A tyrosine in a loop just beyond a helix lies at the center of this antibody's site on ribonuclease VapC from Chromatiales, with several heavy-chain side chains gathered around it. The binder is an Fv, made of the variable domains of a heavy chain (HC) and a light chain (LC). All structures here, and every rise or fall in binding, are computed predictions that no measurement has checked.

Target sequence: MIFLDASAIIYLFEGDVEAQAAVRRALTELYTPGPSSPLAVSALSRLECRIRPLREGNTALLKRYDAFFMDPGLEVITLDTSVIDRAAELRAHQRLRTPHALQAVSLLVANDRGHFVTGGKDFAAVPGLRVRCLWDQK

Starting design: VH: EVQLVESGGGLVQPGGSLKLSCAASGFTFTDYNMNWVRQAPGKGLEWVARIDIWPLIGDTYYADSVKDRFTISRDDSKNTAYLQMNNLKTEDTAVYYCARNPDVKTLTLEYWGQGTLVTVSS VL: QTVVTQEPSLTVSPGGTVTLTCGSSTGAVTTGHHANWVQQKPGQAPRGLIGSTSNRFSGTPARFSGSLLGGKAALTLSGVQPEDEAEYYCLLAFDEIQVFGGGTKLTVL

Backbone model:
């Protein structure tokens, strides 16, 4: 499972050529052929990705995000009580903001062996999270 | 056995449209990127377009010569790739091949179909 | 406008060794260009021989080898056979776009 947090999705849809290439490189390197669903996001990302396009009245970008989140091949992880409770535990013991805790825990609850793709820097301290950083392009 | 079978070629007038199909079998179609390559009569090969698999966001890429006129697509439920060709020109006359990459990490073309002829002529 | 350049024609004797080259107008060819060698015999569909610079595809005879040489991709045929008479195309990747060379017609005399 390859999980994109909201920053990774924003890189892909709104980033410059370098940012978009960073996401594509990560997906290519992490992809494994097989029968399991390979790509997942948190339902929270629909909120986070749509804030700026809503503020700016960018209806074209909103339609692109709608198509992405509604694709039947995409696994959208809901913010159920198991995710919320585990995110609260993580935030109690780590210096994470609530959106970041919800993003990280969404993957950990769904697949503890999945890859967490992010442009953010706060995730290195999350126990058991396999982080792929988009800003470090070795 | 990997097989790629192109169809939908034919004679069309300049400014017309045509849709090509590439039926795939012998492999898990959803694991592989798909390409179109063309060859004008007596000429060399020209790469035309690629479509990525969904886990790579299903992006499409085009040669400058066909950009904004041609649209590559895929239907994973039918194991078929397509090339929609609009506003056709006489220079689009060619045999059109579909080709498959060996994996998602390389852009090389390993397996090829037998091709379908498109003739753009008044 | 990116151009990929190959020798228009080469001649080799049966059993000989020949090297075909593939250069780029953008500079030196590297492994990041994913050099791909494709064979086409008259009246036939193309056939992939080598991908990713040096990787022989299934069914490619061992006499075909791919490499980088002097800032170009190279296809070396050692012990050339009469059936190797064909046109050979090089395909290079430039980010997400791919460009074929003009092809090399190999004559075996």

Numbering runs sequentially along each chain and follows no antibody convention. The central tyrosine is target Y31. In the starting design it packs against HC I53, P55 and V104 and forms a hydrogen bond with HC D31, which happens to share its number. HC W54 lies against target L39, F68, D71, G73 and L74, while HC L56, I57 and K105 together cover target L12, L27 and T28. Target R24 forms a salt bridge with HC D59 and a hydrogen bond with the framework residue HC Y61. Each design is compared with the baseline, meaning the best design so far.

The first design carries HC E110D, in CDR-H3, and ranks higher. The substitution keeps the negative charge and shortens the side chain by one methylene group. Neither residue makes a steady contact with the target, so the contacts do not explain the gain. HC D110 becomes part of the baseline.

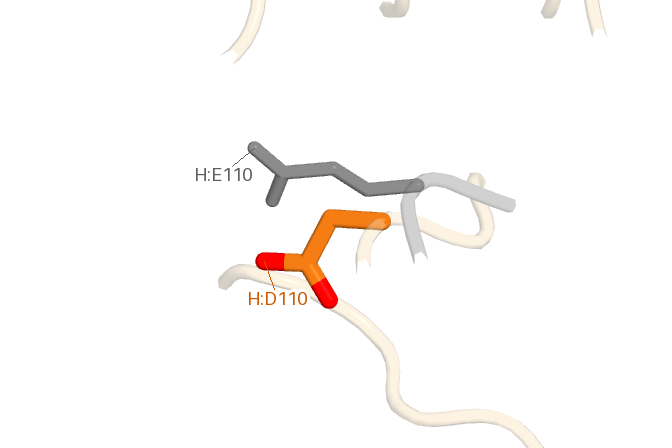
HC E110D, with the old side chain gray and the new one orange; target residues, blue in other close-ups, are too distant to be drawn. The close-ups each come from a single predicted structure, whose polar contacts are dashed; the text follows the consensus of the predictions, so the two can differ.

With HC K105W, also in CDR-H3, computed binding goes down sharply. The lysine rests against target T28, whereas the tryptophan design cannot be placed on the target with confidence. A slender, flexible chain may fit beside this helix where a rigid double ring cannot. HC K105 stays.

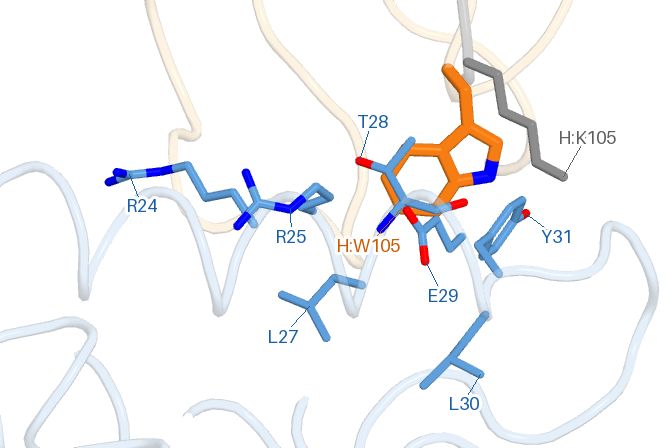
HC K105W laid onto the baseline pose, beside target R24, R25 and L27 through Y31.

HC D31H, in CDR-H1, is strongly disfavored by the calculation. The aspartate forms a hydrogen bond with target Y31 and touches target P33, but histidine yields no reliable model of the complex. It may give up the hydrogen bond without supplying a useful contact in exchange.

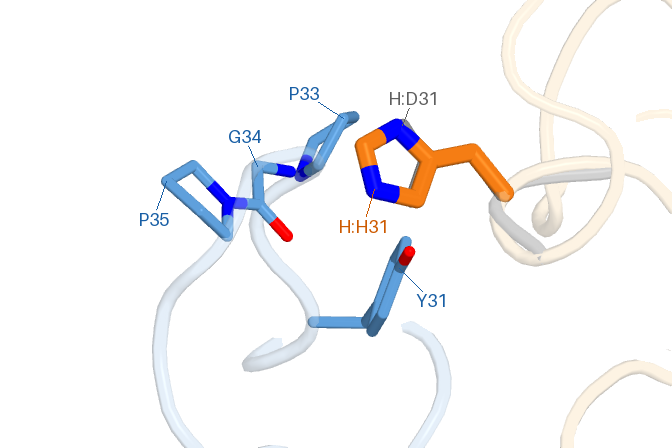
HC D31H laid onto the baseline pose, with target Y31, P33, G34 and P35.

The design with HC I53V, in CDR-H2, ranks far lower. Isoleucine packs against target Y31, and with valine the binding geometry becomes uncertain. Both residues are hydrophobic and branched at the beta carbon, which suggests that the extra reach of isoleucine matters. Even a conservative substitution can be costly.

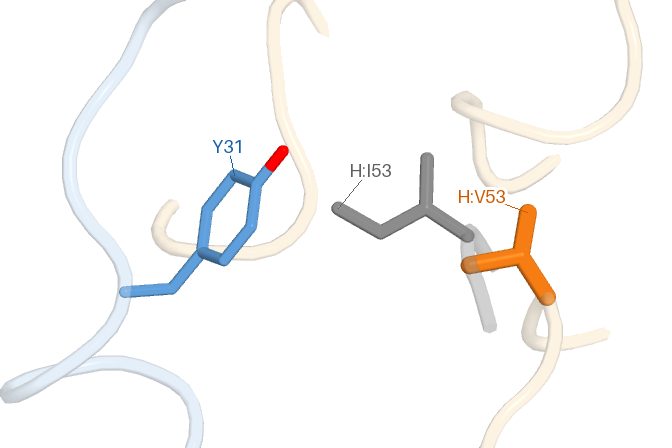
HC I53V next to target Y31.

HC D31Y, L56A and G58Q are made together, and computed binding goes up. The new HC Y31 gives up the aspartate's hydrogen bond to target Y31, but lies against target P33 and G34 and forms a hydrogen bond with the G34 backbone. Proline and glycine offer a compact surface that often suits a flat aromatic ring.

The contacts of CDR-H2 also rearrange. Where HC L56 touched target L27, A56 meets target F68 and D71, and its backbone forms a hydrogen bond with D71. HC W54 leaves those residues, loses its hydrogen bond to the target G73 backbone, and gains target I2, L27 and Y31. HC position 58 has no steady contact before or after. The small alanine may let the loop settle differently, but no substitution can be credited alone. All three enter the baseline.

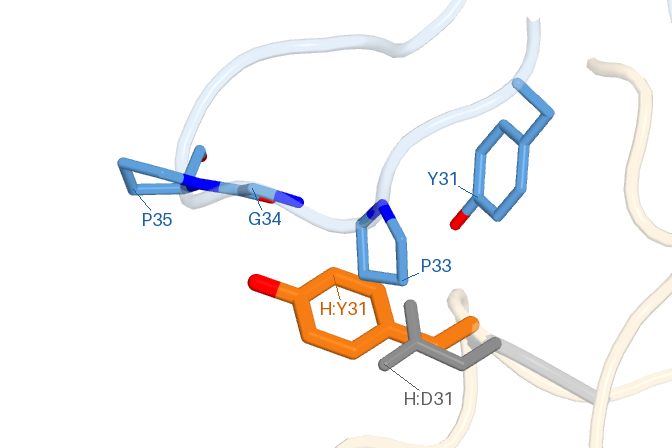
HC D31Y with target Y31, P33, G34 and P35.

Against this baseline, HC P55L ranks far lower. The proline sits against target P38, L39 and G73, and the leucine design has no well-defined placement. Leucine keeps the hydrophobic character but lacks the ring that restrains the backbone, so proline probably helps shape CDR-H2 as well as touching the target.

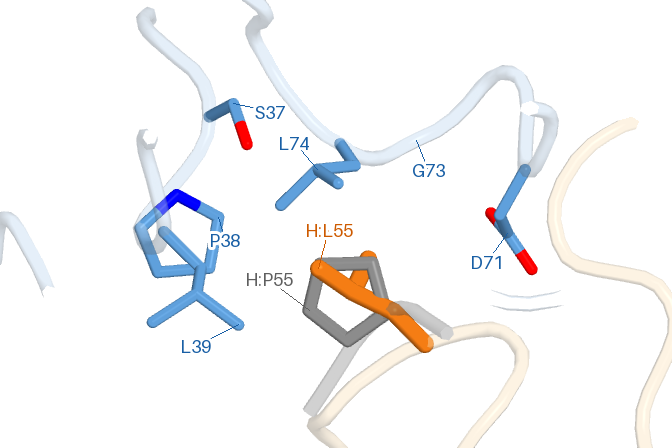
HC P55L laid onto the baseline pose, among target S37, P38, L39, D71, G73 and L74.

The calculation strongly disfavors HC A56Y. Alanine lies close enough to target F68 and D71 for its own backbone to form a hydrogen bond, and no dependable complex emerges with tyrosine. A large ring plausibly prevents that close approach.

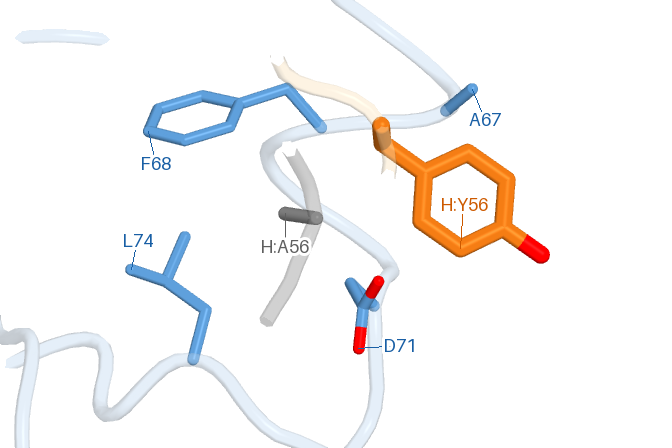
HC A56Y with target A67, F68, D71 and L74.

HC A56I puts an aliphatic side chain at the same position, and computed binding again goes down steeply. The alanine's fit against target F68 and D71 gives way to an uncertain pose. Leucine, which is the same size as isoleucine, was accommodated earlier, but it faced target L27. The likely lesson is that room is scarce in the loop's present arrangement, especially for a residue that branches near the backbone.

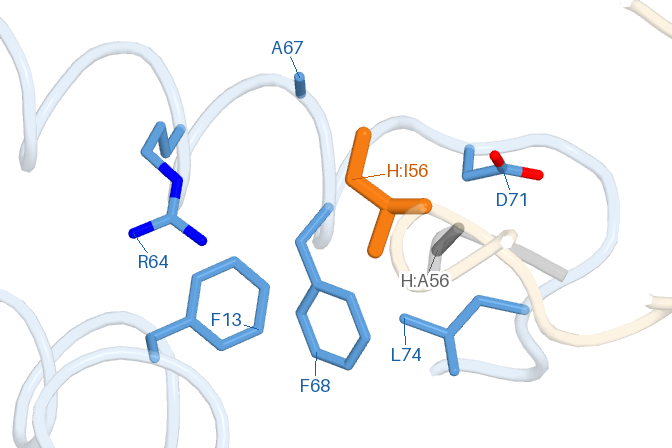
HC A56I with target F13, R64, A67, F68, D71 and L74.

A design combining HC Y31E, W54P and P55I ranks far lower. The glutamate only grazes target P33 and G34, and proline at HC 54 keeps none of the tryptophan's packing against target I2, L27, Y31 and P38. The binder shifts, so that HC I55 meets target L27, T28 and Y31 in place of P38, L39 and G73. HC K105 gains target E29, but HC A56 loses its hold on target F68 and D71. The disruption thus spreads beyond the substituted positions, and the baseline is retained.

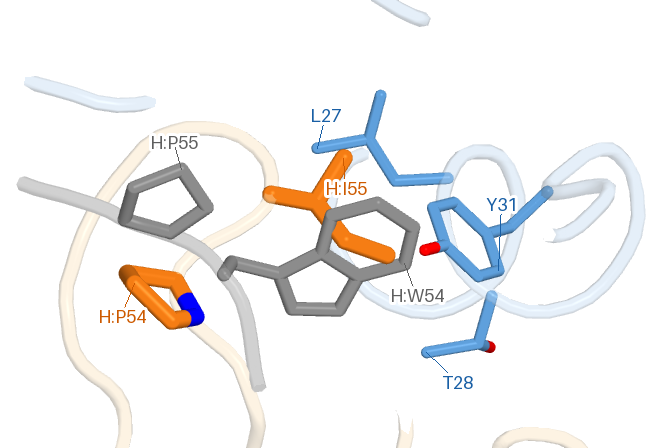
HC P55I and W54P near target L27, T28 and Y31, with the old binder laid onto the new pose.

HC N101D, in CDR-H3, is strongly disfavored by the calculation. The asparagine has no steady target contact and the aspartate design cannot be positioned reliably, so contacts offer no explanation. One possibility is that the added charge disturbs the loop itself.

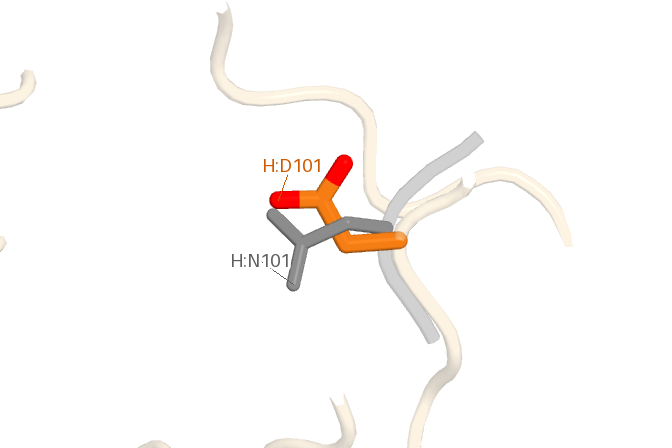
HC N101D laid onto the baseline pose, with no target residue near enough to be drawn.

Computed binding goes down by a wide margin with HC T30I, in CDR-H1. Threonine only brushes target Y31, yet isoleucine leaves the complex poorly defined. So light a contact hardly accounts for the result, although the lost hydroxyl or the added bulk could affect the loop that presents HC Y31.

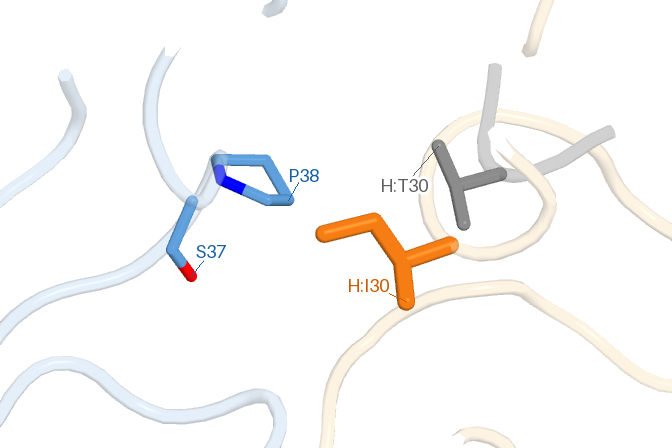
HC T30I with target S37 and P38.

The design with HC D59W, in CDR-H2, ranks higher. Aspartate touches target R24 and forms a salt bridge with it. Tryptophan gives up the charge pair but still packs against R24, and extends over target L12, V23 and L27. HC Y61 also regains the hydrogen bond to target R24 seen at the start, and HC K105 picks up target E29. Covering this hydrophobic helical surface appears to be worth more than the salt bridge, whose charged groups can also be satisfied by water. HC W59 joins the baseline.

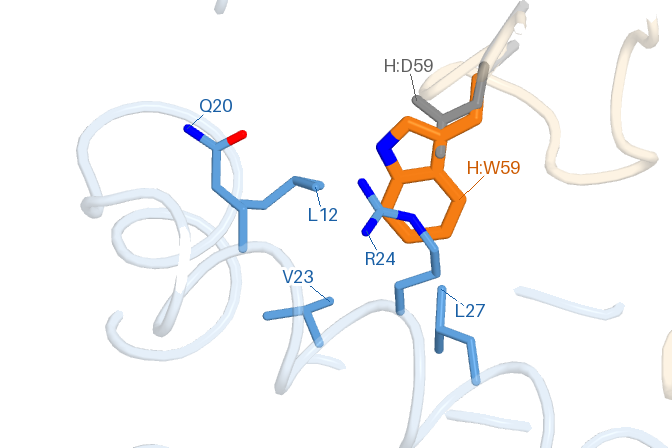
HC D59W with target L12, Q20, V23, R24 and L27.

Together, HC Y31D, A56I and W59D are strongly disfavored by the calculation. The design removes the rings that cover target P33 and G34 and the patch around target L27, enlarges the residue beside target F68, and gives no trustworthy pose. Both aspartates were accommodated in the starting design, whereas A56I has already ranked far lower alone. It may be enough to explain the drop, but the three effects cannot be separated here.

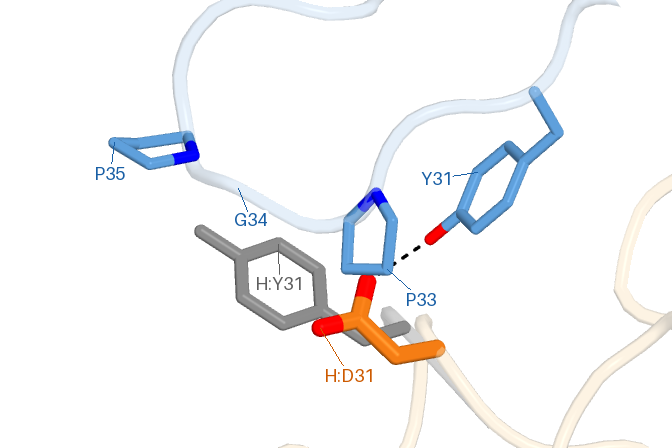
HC Y31D with target Y31, P33, G34 and P35.

HC W54I and A56N, combined with LC E96W in CDR-L3, rank far lower. HC I54 keeps target L27 and Y31 and adds R24, but no longer reaches I2 or P38. HC N56 trades target F68 and D71 for packing against G73 and a hydrogen bond to its backbone. LC W96 packs against target R24, which the glutamate only skimmed.

Unchanged residues are affected too. HC Y31 loses its hydrogen bond to target G34, HC I53 leaves target Y31, and HC P55 exchanges target G73 for Y31. The new contacts apparently do not repay the loss of the established ones, and none of the substitutions is kept.

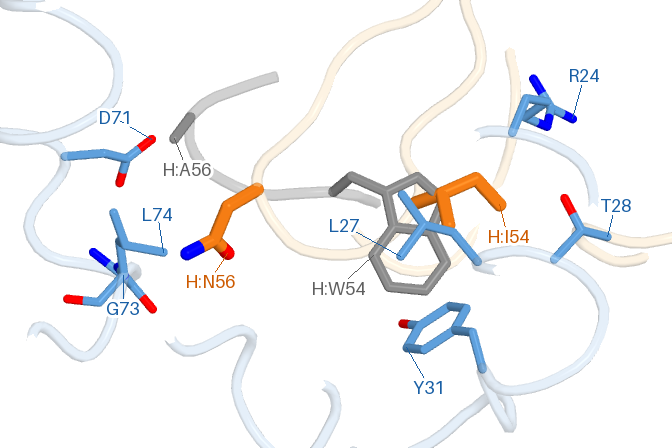
HC W54I and A56N with target R24, L27, T28, Y31, D71, G73 and L74.

When HC Y31S, P55N and V104L are combined, computed binding goes down sharply. In the baseline, the tyrosine covers target P33 and G34, the proline meets target P38, L39 and G73, and the valine touches target Y31. The new design finds no convincing placement. Loss of the proline is a reasonable suspect, given HC P55L, although either of the other substitutions may contribute.

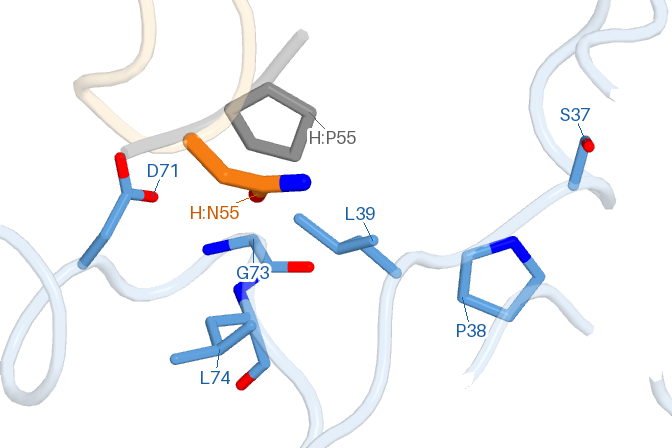
HC P55N with target S37, P38, L39, D71, G73 and L74.

HC V104Y, in CDR-H3, ranks lower. Valine touches only target Y31, whereas tyrosine packs against target T28, Y31 and P33 and forms hydrogen bonds with the backbone of T28 and Y31. Meanwhile, neighboring HC K105 loses target E29. The contacts do not readily explain the decline. Fitting the larger ring may strain the loop, or the new hydrogen bonds may merely replace bonds to water. HC V104 stays.

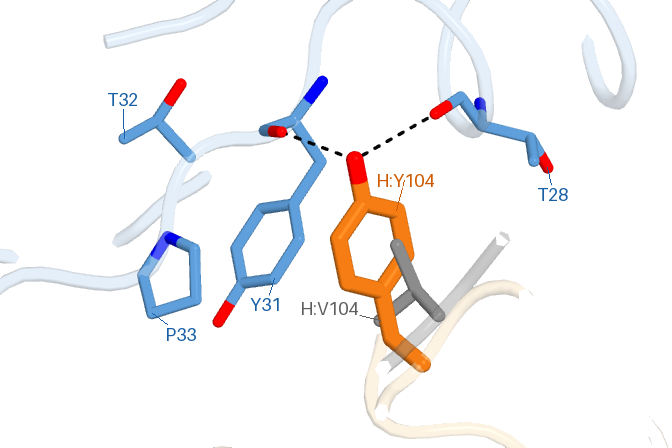
HC V104Y with target T28, Y31, T32 and P33.

The best design overall carries HC D31Y, L56A, G58Q, D59W and E110D, with the LC unchanged. It ranks far higher than the starting design, and its interface is predicted with confidence.

Final design: VH: EVQLVESGGGLVQPGGSLKLSCAASGFTFTYYNMNWVRQAPGKGLEWVARIDIWPAIQWTYYADSVKDRFTISRDDSKNTAYLQMNNLKTEDTAVYYCARNPDVKTLTLDYWGQGTLVTVSS VL: QTVVTQEPSLTVSPGGTVTLTCGSSTGAVTTGHHANWVQQKPGQAPRGLIGSTSNRFSGTPARFSGSLLGGKAALTLSGVQPEDEAEYYCLLAFDEIQVFGGGTKLTVL

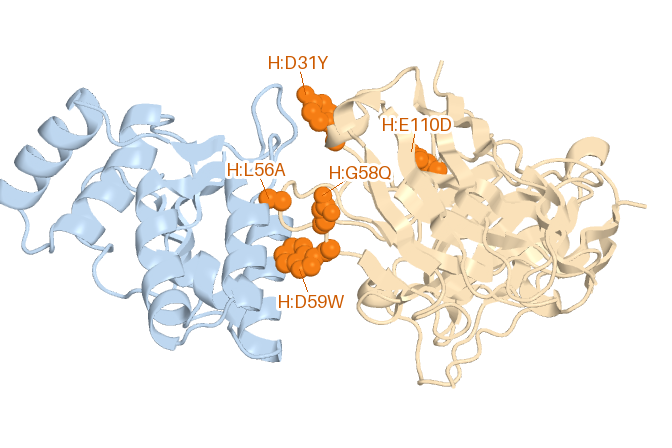
The final complex, with the target pale blue, the binder pale orange and the side chains that differ from the start as orange spheres.

For this target, the predictions favor a largely hydrophobic interface carried by CDR-H2. Tryptophan at HC 54 spans target I2, L27, Y31 and P38, and tryptophan at HC 59 covers the helical patch beside target R24, where it is preferred to a salt-bridging aspartate. Around them, the favored residues are isoleucine at HC 53 against target Y31, proline at HC 55, and a small alanine at HC 56 that brings the backbone up to target D71. HC I57 adds packing and HC Y61 a hydrogen bond, though neither is varied here.

Outside that loop, the calculation favors a compact valine at HC 104, a flexible lysine at HC 105 and, away from the target, aspartate at HC 110. Tyrosine at HC 31 suits target P33 and G34, with the caveat that its gain comes as part of a group. The predictions argue against adding bulk at HC 56, 104 or 105, shortening HC I53, replacing HC P55 or placing histidine at HC 31. They also favor keeping the small, uncharged polar side chains at HC 30 and 101, even though these make little or no contact with the target.